The target is an endonuclease/exonuclease/phosphatase family protein from Bacteroides, possibly a single domain of a longer chain; enzymes of this family typically cut phosphate ester bonds. The binder is a nanobody, a single antibody domain that reaches its target mainly through three loops, CDR1, CDR2 and CDR3. Structures and outcomes alike are computed here, scored by a model from its own predicted interfaces, and nothing has been measured in a laboratory.

Target sequence: MKNGDFGLSETPDSIGKKGWDAACERIVTWAVLKDKVSGREIAAFNTHFDHVGKVARRESAVLILEKIKQMAGDLPVIVIGDFNGTVDSEPVTVLTEGGMKNACVTAKVAYGPTWSFHDFGRIPVEKRRLIDFIFIKGAVEVERYRTIDDKPDNGYLSDHVPVMAILKL
Starting nanobody sequence: EVQLVESGGGLVQAGGSLRLFCAASGFTVSNEVFAWLRQAPGKRREWVALISRAGLPLYADSVKDRFTISRDNAKNTVSLQMNSLKPEDTAIYFCARYDNGNLDLWGQGTQVTVSS

Structure prediction before any mutation:
């Protein structure tokens, strides 16, 4: 099996359920990707943690670590998304204490602002927070990391700026 | 022997400033990840600031705009400049290094006391 999804809930195999104290139904999508140059494989997980449920965010991080053990084996892993928490928040610390590295922390070179959420510019720059992350595990390094704060002249594309990493397998 | 040693703590009046230092021995601070954490009496240890491998500083909301973390490769130190100190900042402050995504090396801590 090379791809799938699961719910961020007490019953991950049942998609479409709110987990714990979550306000929304949340999922993870995942795939094993192959680097066409090296032939190496990487397990990629993409998600968006609940914005309300603190227990849901913590338990979602725990669940992702369990799924990584089950599905990724010895493959390098990336987990990306909006975690609705800062570097010091429980969902982020669960992931890093569980053996993942945060790209914005471990990258050799980094550019851009230290925030991702701006609410279409409504939040003053000094109060903006970094809540979007790229986590890695295994035989993979982060060569470069950035947040991308370019915007078109006609306004904002999103209430978040993108985060980007260039990885070396 | 690999070690981190904190210094610069002390007693300071509210509104004052202190600068903490974390001296590394047995390894160089360049390209390493460091955090400052603190533990107030009766409280859990909490993260305060981190300097990334690339030199990006990250801060807890409670200290943002008041504290500045920096790395000095020439002196082989990491420092924490603490301005506009409040009684709530009273704690033992620890310097720690990240290795492979974990905090693997800790100093013994330095006491900061902010009087009202």
């Amino acid at each position: 099996m090379k791809n799938g999804d699961f719910g961020l809930s007490e019953t991950p195999d049942s998609i479409g359920k709110k987990g714990w104290d979550a306000a929304c139904e949340r999922i993870v999508t995942w795939a094993v990707l192959k680097d066409k140059v090296s032939g190496r494989e990487i397990a990629a997980f993409n998600t968006h943690f609940d914005h309300v449920g603190k227990v849901a965010r913590r338990e979602s991080a725990v669940l992702i670590l369990e799924k990584i053990k089950q599905m990724a084996g010895d493959l390098p892993v990336i987990v990306i998304g909006d975690f609705n928490g800062t570097v010091d928040s429980e969902p982020v610390t669960v992931l890093t204490e569980g053996g993942m590295k945060n790209a914005c922390v471990t990258a050799k070179v980094a550019y851009g602002p230290t925030w991702s959420f701006h609410d279409f510019g409504r939040i003053p720059v000094e109060k903006r927070r970094l809540i979007d992350f790229i986590f890695i595990k295994g035989a993979v390094e982060v060569e470069r990391y950035r947040t991308i704060d370019d915007k078109p002249d006609n306004g904002y594309l999103s209430d978040h700026v993108p985060v980007m990493a260039i990885l070396k397998l | 022997e690999v070690q981190l040693v904190e210094s610069g703590g002390g007693l300071v009046q509210a509104g004052g400033s202190l600068r903490l230092f974390c001296a590394a021995s047995g390894f160089t601070v360049s390209n390493e990840v460091f955090a400052w954490l603190r533990q107030a009496p009766g409280k859990r240890r909490e993260w305060v600031a981190l300097i990334s491998r690339a030199g990006l500083p990250l801060y807890a909301d409670s200290v943002k705009d008041r504290f500045t973390i920096s790395r000095d490769n020439a002196k082989n130190t990491v420092s924490l400049q603490m301005n506009s100190l409040k009684p709530e900042d009273t704690a033992i402050y620890f310097c720690a290094r990240y290795d492979n995504g974990n905090l693997d090396l800790w100093g013994q801590g330095t006491q900061v006391t902010v009087s009202s």

Residues are numbered sequentially along each chain. The site on the target mixes greasy and charged surface. Val87, Val105, Val109, Ala110 and Tyr145 offer nonpolar or aromatic contact, while Lys101, Lys108, Glu126, Arg128 and Arg129 bring charge. In the starting design, the nanobody's Val33 (CDR1), Leu50 and Ser52 (both CDR2) all pack on target Val105. Ala54 rests against Val109 and Ala110, and Leu58 and Trp47 cover Val87. Arg53 pairs backbone to backbone with Val105, and CDR3 residue Asn100 hydrogen-bonds to Lys101. At the edge, framework residue Asp61 forms a salt bridge with Arg129, and Lys64 hydrogen-bonds to the backbone of Arg128. This design is the first parent; each trial mutates the current parent, which is replaced only when a variant outperforms it.

Trial 1 makes two CDR2 mutations, Leu50→Val and Ala54→Glu. The pair is predicted to be very harmful, and the parent stays. In the parent, Leu50 packs on Val105 and Ala54 on Val109 and Ala110; for the variant, the model cannot place either new residue with confidence. A charged Glu probably suits the nonpolar Val109 and Ala110 poorly, but the trial cannot separate the two mutations.

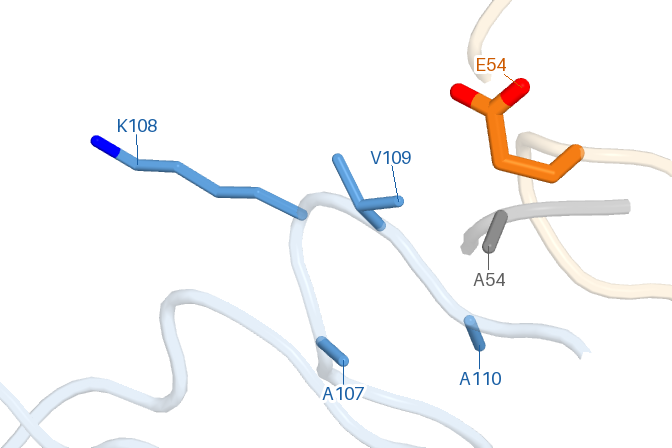
Binder mutation Ala54→Glu, with the old side chain in gray, the new one in orange and target residues Ala107, Lys108, Val109 and Ala110 in blue. In every panel, a dashed line is a polar contact in that particular model; a bond that most other predictions lack is treated as absent in the text.

Trial 2 combines Ser52→Ala and Leu56→Trp in CDR2 with Gly101→His in CDR3. The predicted effect is neutral, so the parent is kept. Ala52 still packs on Val105. Trp56 replaces a Leu that only grazes Cys104, and it spreads over Cys104, Ala110, Pro113, Thr114, Tyr145 and Thr147. His101 gains a side-chain hydrogen bond to the backbone of Gly99 and packs on Gly99, Met100 and Lys101. The contacts do not explain why so much new surface brings no predicted gain.

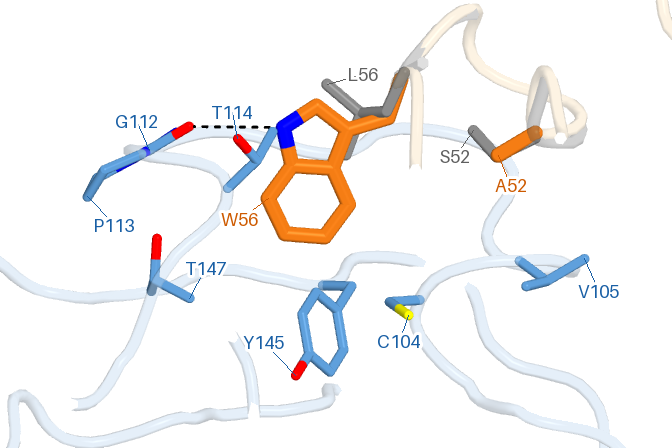
Binder mutations Leu56→Trp and Ser52→Ala beside target residues Cys104, Val105, Gly112, Pro113, Thr114, Tyr145 and Thr147.

Trial 3 returns to the two positions of trial 1 with Leu50→Glu and Ala54→Leu. The variant underperforms badly in silico, and the parent remains. Neither new residue has a trustworthy predicted position, so there are no new contacts to compare. Glu50 would put a charge where Leu50 meets nonpolar Val105, a likely penalty, though the share due to Leu54 stays unknown.

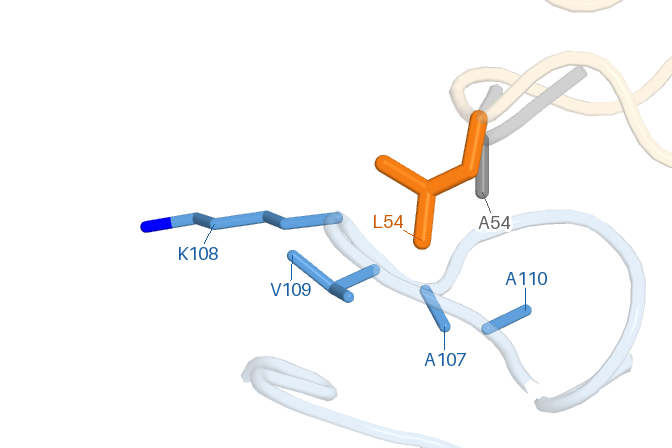
Binder mutation Ala54→Leu, laid onto the earlier design's pose, with target residues Ala107, Lys108, Val109 and Ala110.

Trial 4 tests one CDR2 mutation, Ser52→Tyr. It is predicted to weaken binding severely, and the parent is retained. The small Ser52 packs on Val105; the model finds no reliable placement for Tyr52. With nothing else changed, the loss belongs to this substitution, and the likeliest reason is size: the ring may be too bulky for this spot.

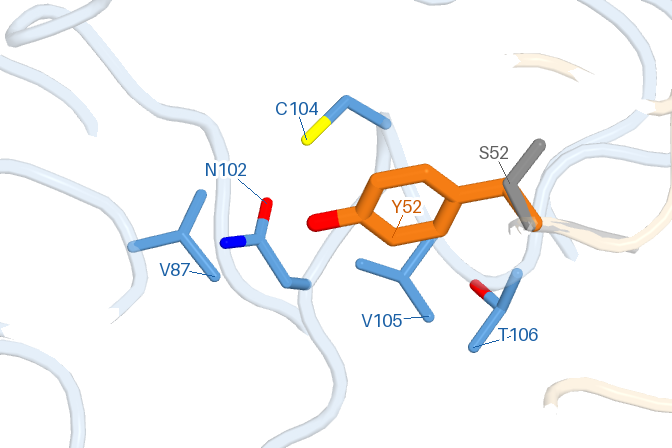
Binder mutation Ser52→Tyr, laid onto the earlier design's pose, with target residues Val87, Asn102, Cys104, Val105 and Thr106.

Trial 5 pairs Leu56→Trp in CDR2 with Leu103→Phe in CDR3. The variant outperforms the parent in silico and becomes the new parent. Trp56 again turns a glancing touch on Cys104 into broad packing, here on Cys104, Ala110, Pro113, Thr114 and Tyr145. Residue 103 has no steady target contact before or after, while the binder's Tyr98 now packs on Val105. The large aromatic surface of Trp56 plausibly helps, but the two mutations arrive together and neither can claim the gain.

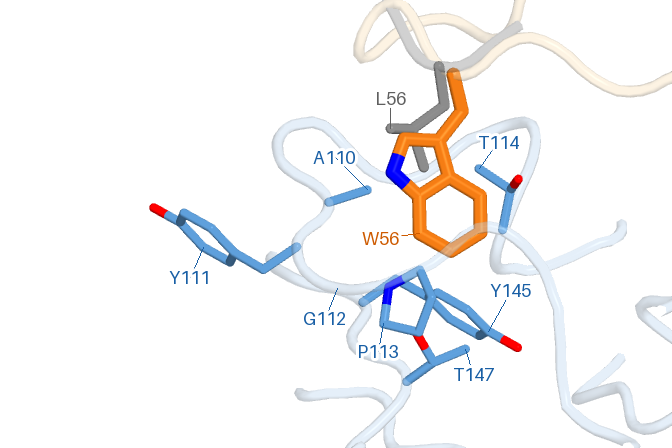
Binder mutation Leu56→Trp with target residues Ala110, Tyr111, Gly112, Pro113, Thr114, Tyr145 and Thr147.

Trial 6 makes the single CDR3 mutation Gly101→His. It is predicted to strengthen binding, and the variant becomes the parent. Gly101 only brushes Thr96 and Glu97. His101 hydrogen-bonds through its side chain to the backbone of Thr96 and Met100, and packs on Gly99 and Met100; nearby, Trp56 also reaches Tyr111. Glycine has no side chain to offer, so the gain probably comes from supplying one that can both pack and hydrogen-bond.

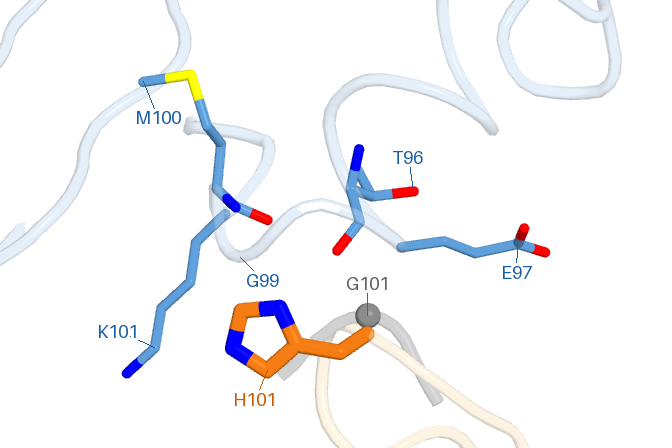
Binder mutation Gly101→His with target residues Thr96, Glu97, Gly99, Met100 and Lys101.

Trial 7 joins Ser52→Phe in CDR2 to His101→Thr in CDR3. The variant is predicted to bind far more weakly, and the parent stands. Phe52 does pack, on Cys104 and Val105, but Leu50 loses its hold on Val105. Thr101 merely skims Thr96 and Glu97, giving up the hydrogen bonds of His101, and Tyr98 loses its own to Thr96. New hydrogen bonds from Trp47 to Asp88 and from Arg53 to the backbone of Thr106 do not compensate. Bulk at position 52 may be disturbing its neighbors, although the two mutations are not separated.

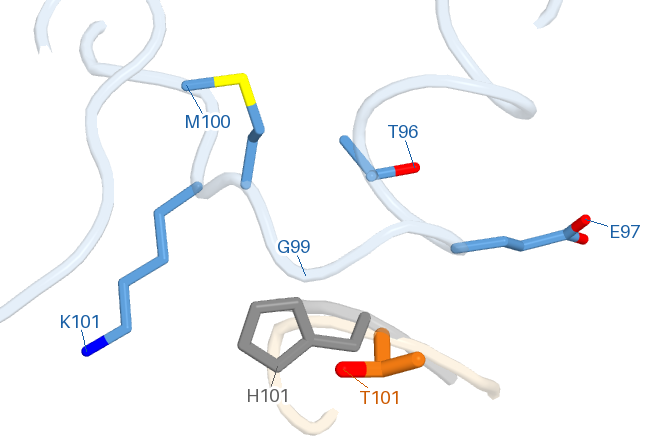
Binder mutation His101→Thr with target residues Thr96, Glu97, Gly99, Met100 and Lys101.

Trial 8 changes Val33→Pro in CDR1 and Leu58→Arg in CDR2. The predicted effect is strongly negative, and the parent is unchanged. Val33 packs on Val105 and Leu58 on Val87, but neither replacement is placed with confidence. Arg58 would set a positive charge against nonpolar Val87, a probable mismatch; how much Pro33 contributes cannot be told.

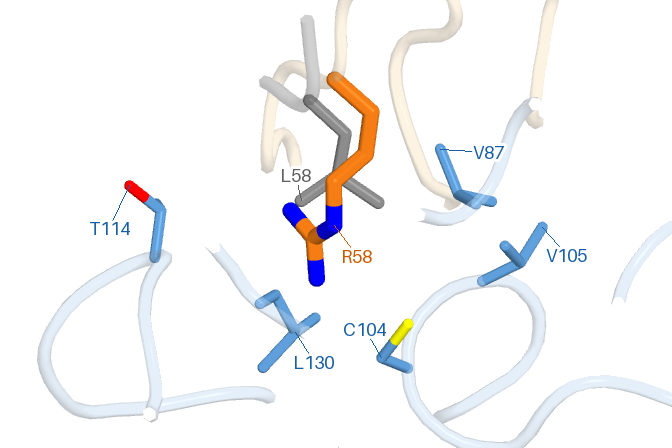
Binder mutation Leu58→Arg with target residues Val87, Cys104, Val105, Thr114 and Leu130.

Trial 9 makes Leu58→Thr alone. It is predicted to be very harmful, so the parent carries on. Thr58 still packs on Val87, but Trp47 no longer does. Arg53 gains a side-chain hydrogen bond to the backbone of Thr106, and Ala54 pairs backbone to backbone with Ala107, yet the variant still falls far behind. Thr is smaller and more polar than Leu, which probably leaves Val87 less well covered.

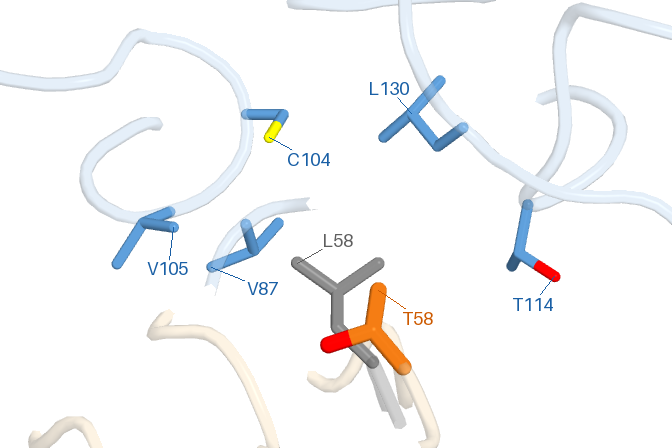
Binder mutation Leu58→Thr with target residues Val87, Cys104, Val105, Thr114 and Leu130.

Trial 10 couples Leu50→Ile with Arg53→Asn, both in CDR2. The variant underperforms by a wide margin in silico, and the parent is kept. Ile50 has no steady target contact. Asn53 keeps the backbone pairing with Val105 and hydrogen-bonds to the backbone of Thr106, but no longer packs on Lys108. In CDR3, Tyr98 loses its hydrogen bond to Thr96 and His101 loses the one to the backbone of Met100. The shorter Asn may anchor this stretch less well, but this pair alone cannot show it.

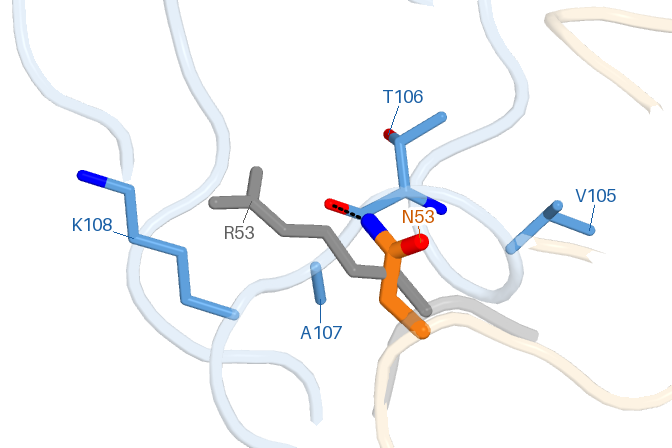
Binder mutation Arg53→Asn with target residues Val105, Thr106, Ala107 and Lys108.

Trial 11 tests Leu50→Ile by itself. It is predicted to bind more weakly, a plain loss though not a drastic one, and the parent remains. Ile50 packs on Val105 just as Leu50 does, so the contacts do not account for the drop. Since the two side chains match in size and polarity, their different branching is a possible cause.

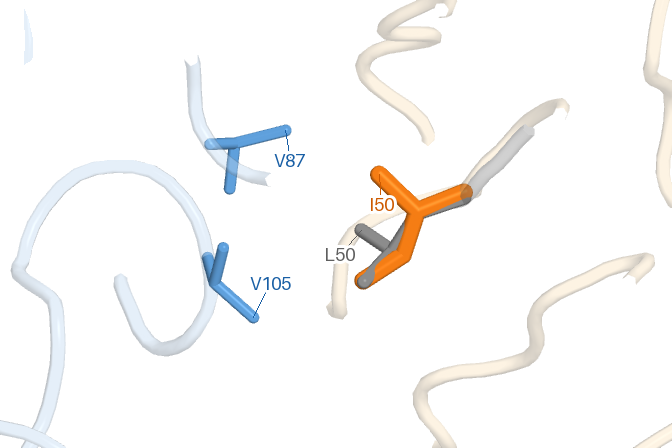
Binder mutation Leu50→Ile with target residues Val87 and Val105.

Trial 12 tests Ala54→Glu by itself. The mutation is predicted to be very harmful, and the parent holds. Ala54 packs on Val109 and Ala110, whereas Glu54 has no dependable predicted position. Here Glu54 is the only change, so it suffices for a large loss, probably because a longer, charged side chain fits poorly against nonpolar neighbors.

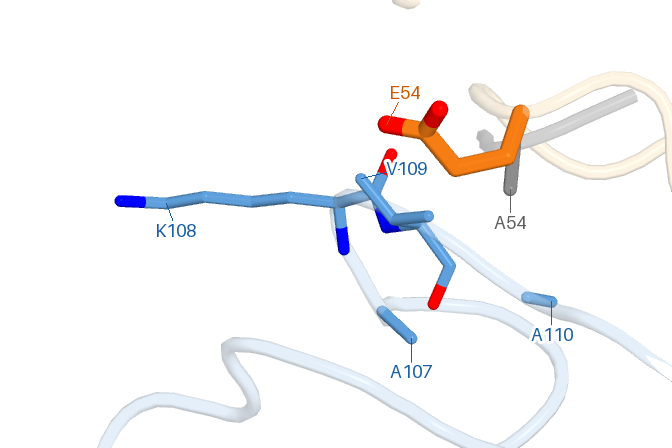
Binder mutation Ala54→Glu, laid onto the earlier design's pose, with target residues Ala107, Lys108, Val109 and Ala110.

Trial 13 makes three mutations, Trp56→Gly in CDR2 with Asn100→Leu and His101→Arg in CDR3. Together they are predicted to weaken binding greatly, and the parent is retained. The parent's Trp56 packs on six target residues, Asn100 on Lys101, and His101 on Gly99 and Met100; none of the replacements is confidently placed. Removing the large Trp side chain probably costs much of the contact, but the shares cannot be divided.

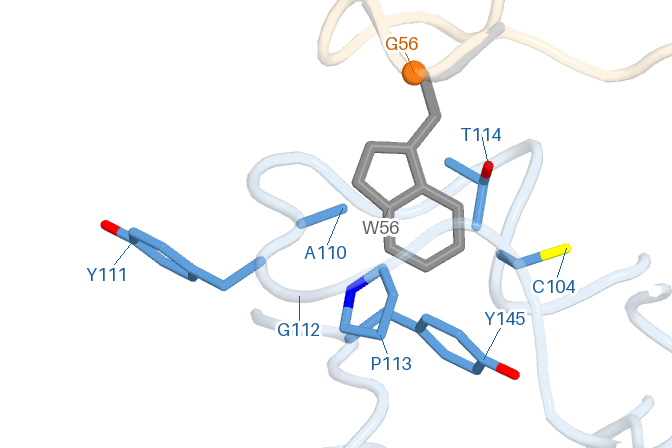
Binder mutation Trp56→Gly, laid onto the earlier design's pose, with target residues Cys104, Ala110, Tyr111, Gly112, Pro113, Thr114 and Tyr145.

Trial 14 combines Ser52→Ala and Ala54→Ser in CDR2 with Asn100→Asp in CDR3. The predicted effect is positive, and the variant becomes the parent. Ala52 keeps its packing on Val105. Ser54 still packs on Val109 and Ala110, and its backbone now pairs with that of Ala107. Asp100 stays against Lys101 and adds a hydrogen bond to Thr106. Arg53 also gains a side-chain hydrogen bond to the backbone of Thr106, while Trp56 trades Tyr111 for Leu130. A negative charge beside Lys101 is a sensible source of help, but no single mutation is isolated.

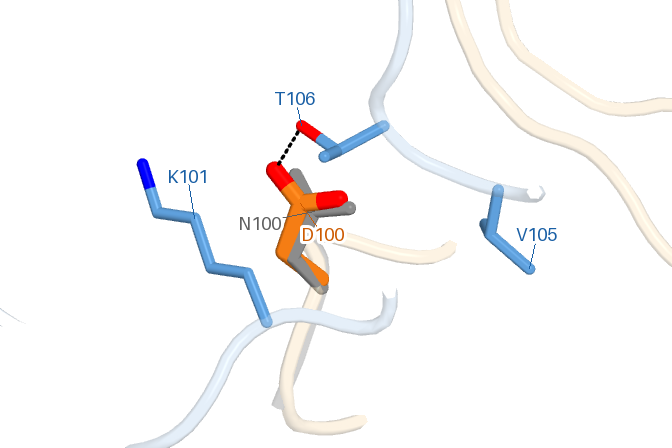
Binder mutation Asn100→Asp with target residues Lys101, Val105 and Thr106.

Trial 15 makes Ser54→Leu and Trp56→Met, both in CDR2. The pair is predicted to be very harmful, and the parent stays. Trp56 packs on seven target residues, from Cys104 to Thr147, and hydrogen-bonds to the backbone of Gly112; Ser54 packs on Val109 and Ala110. Neither Leu54 nor Met56 receives a confident position. Met lacks the aromatic surface of Trp, a likely part of the loss, though Leu54 may matter as much.

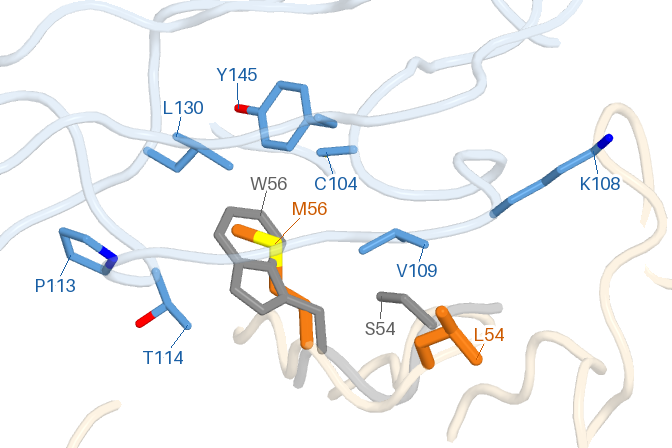
Binder mutations Trp56→Met and Ser54→Leu with target residues Cys104, Lys108, Val109, Pro113, Thr114, Leu130 and Tyr145.

The best design overall is therefore the variant from trial 14, predicted to bind far more tightly than the starting nanobody. It carries Ser52→Ala, Ala54→Ser, Leu56→Trp, Asn100→Asp, Gly101→His and Leu103→Phe.

Best design sequence: EVQLVESGGGLVQAGGSLRLFCAASGFTVSNEVFAWLRQAPGKRREWVALIARSGWPLYADSVKDRFTISRDNAKNTVSLQMNSLKPEDTAIYFCARYDDHNFDLWGQGTQVTVSS

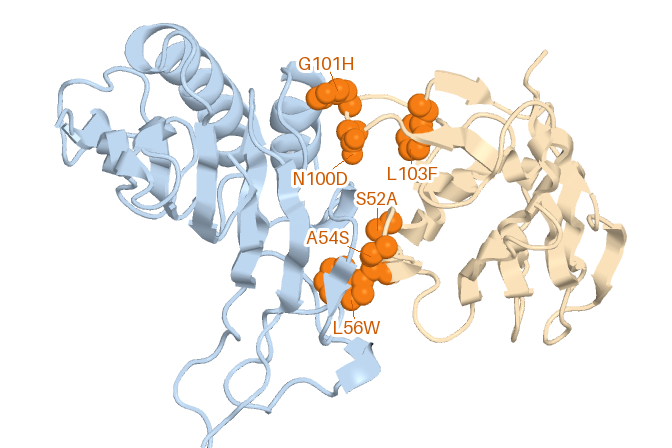
The whole complex, with the target in pale blue, the binder in pale orange and the side chains that differ from the starting design as orange spheres.

For this target, the predictions favor a nanobody whose CDR2 lies snugly over a nonpolar patch while CDR3 supplies polar contacts. Position 50 wants Leu against Val105: even Ile alone is predicted to cost binding, and Val and Glu appear only in pairs that fail badly. Position 58 wants Leu over Val87, since Thr alone brings a large predicted loss and Arg does no better in company. Position 52 should stay small; Ala is accepted in combination, Tyr alone is very harmful, and Phe shares in a poor pair. Position 54 also favors a small residue, Ala or Ser. Glu is clearly to be avoided there, and Leu is suspect, though it is never tested alone.

At position 56, a broad aromatic Trp covers the surface from Cys104 to Tyr145. It features in both the neutral and the improved combinations, and replacing it with Gly or Met coincides with large losses, so the case for it is good but not isolated. At position 101, His has the clearest support, gaining on its own by reaching the backbone of Thr96 and Met100. Asp100, facing Lys101 and Thr106, is promising but unseparated from its partners, as is Phe103, which has no steady target contact. Arg53 is best kept, with the same caution. Above all, the predictions warn against charge or bulk pressed into the tight nonpolar part of CDR2, and they show that an added hydrogen bond need not repay lost packing.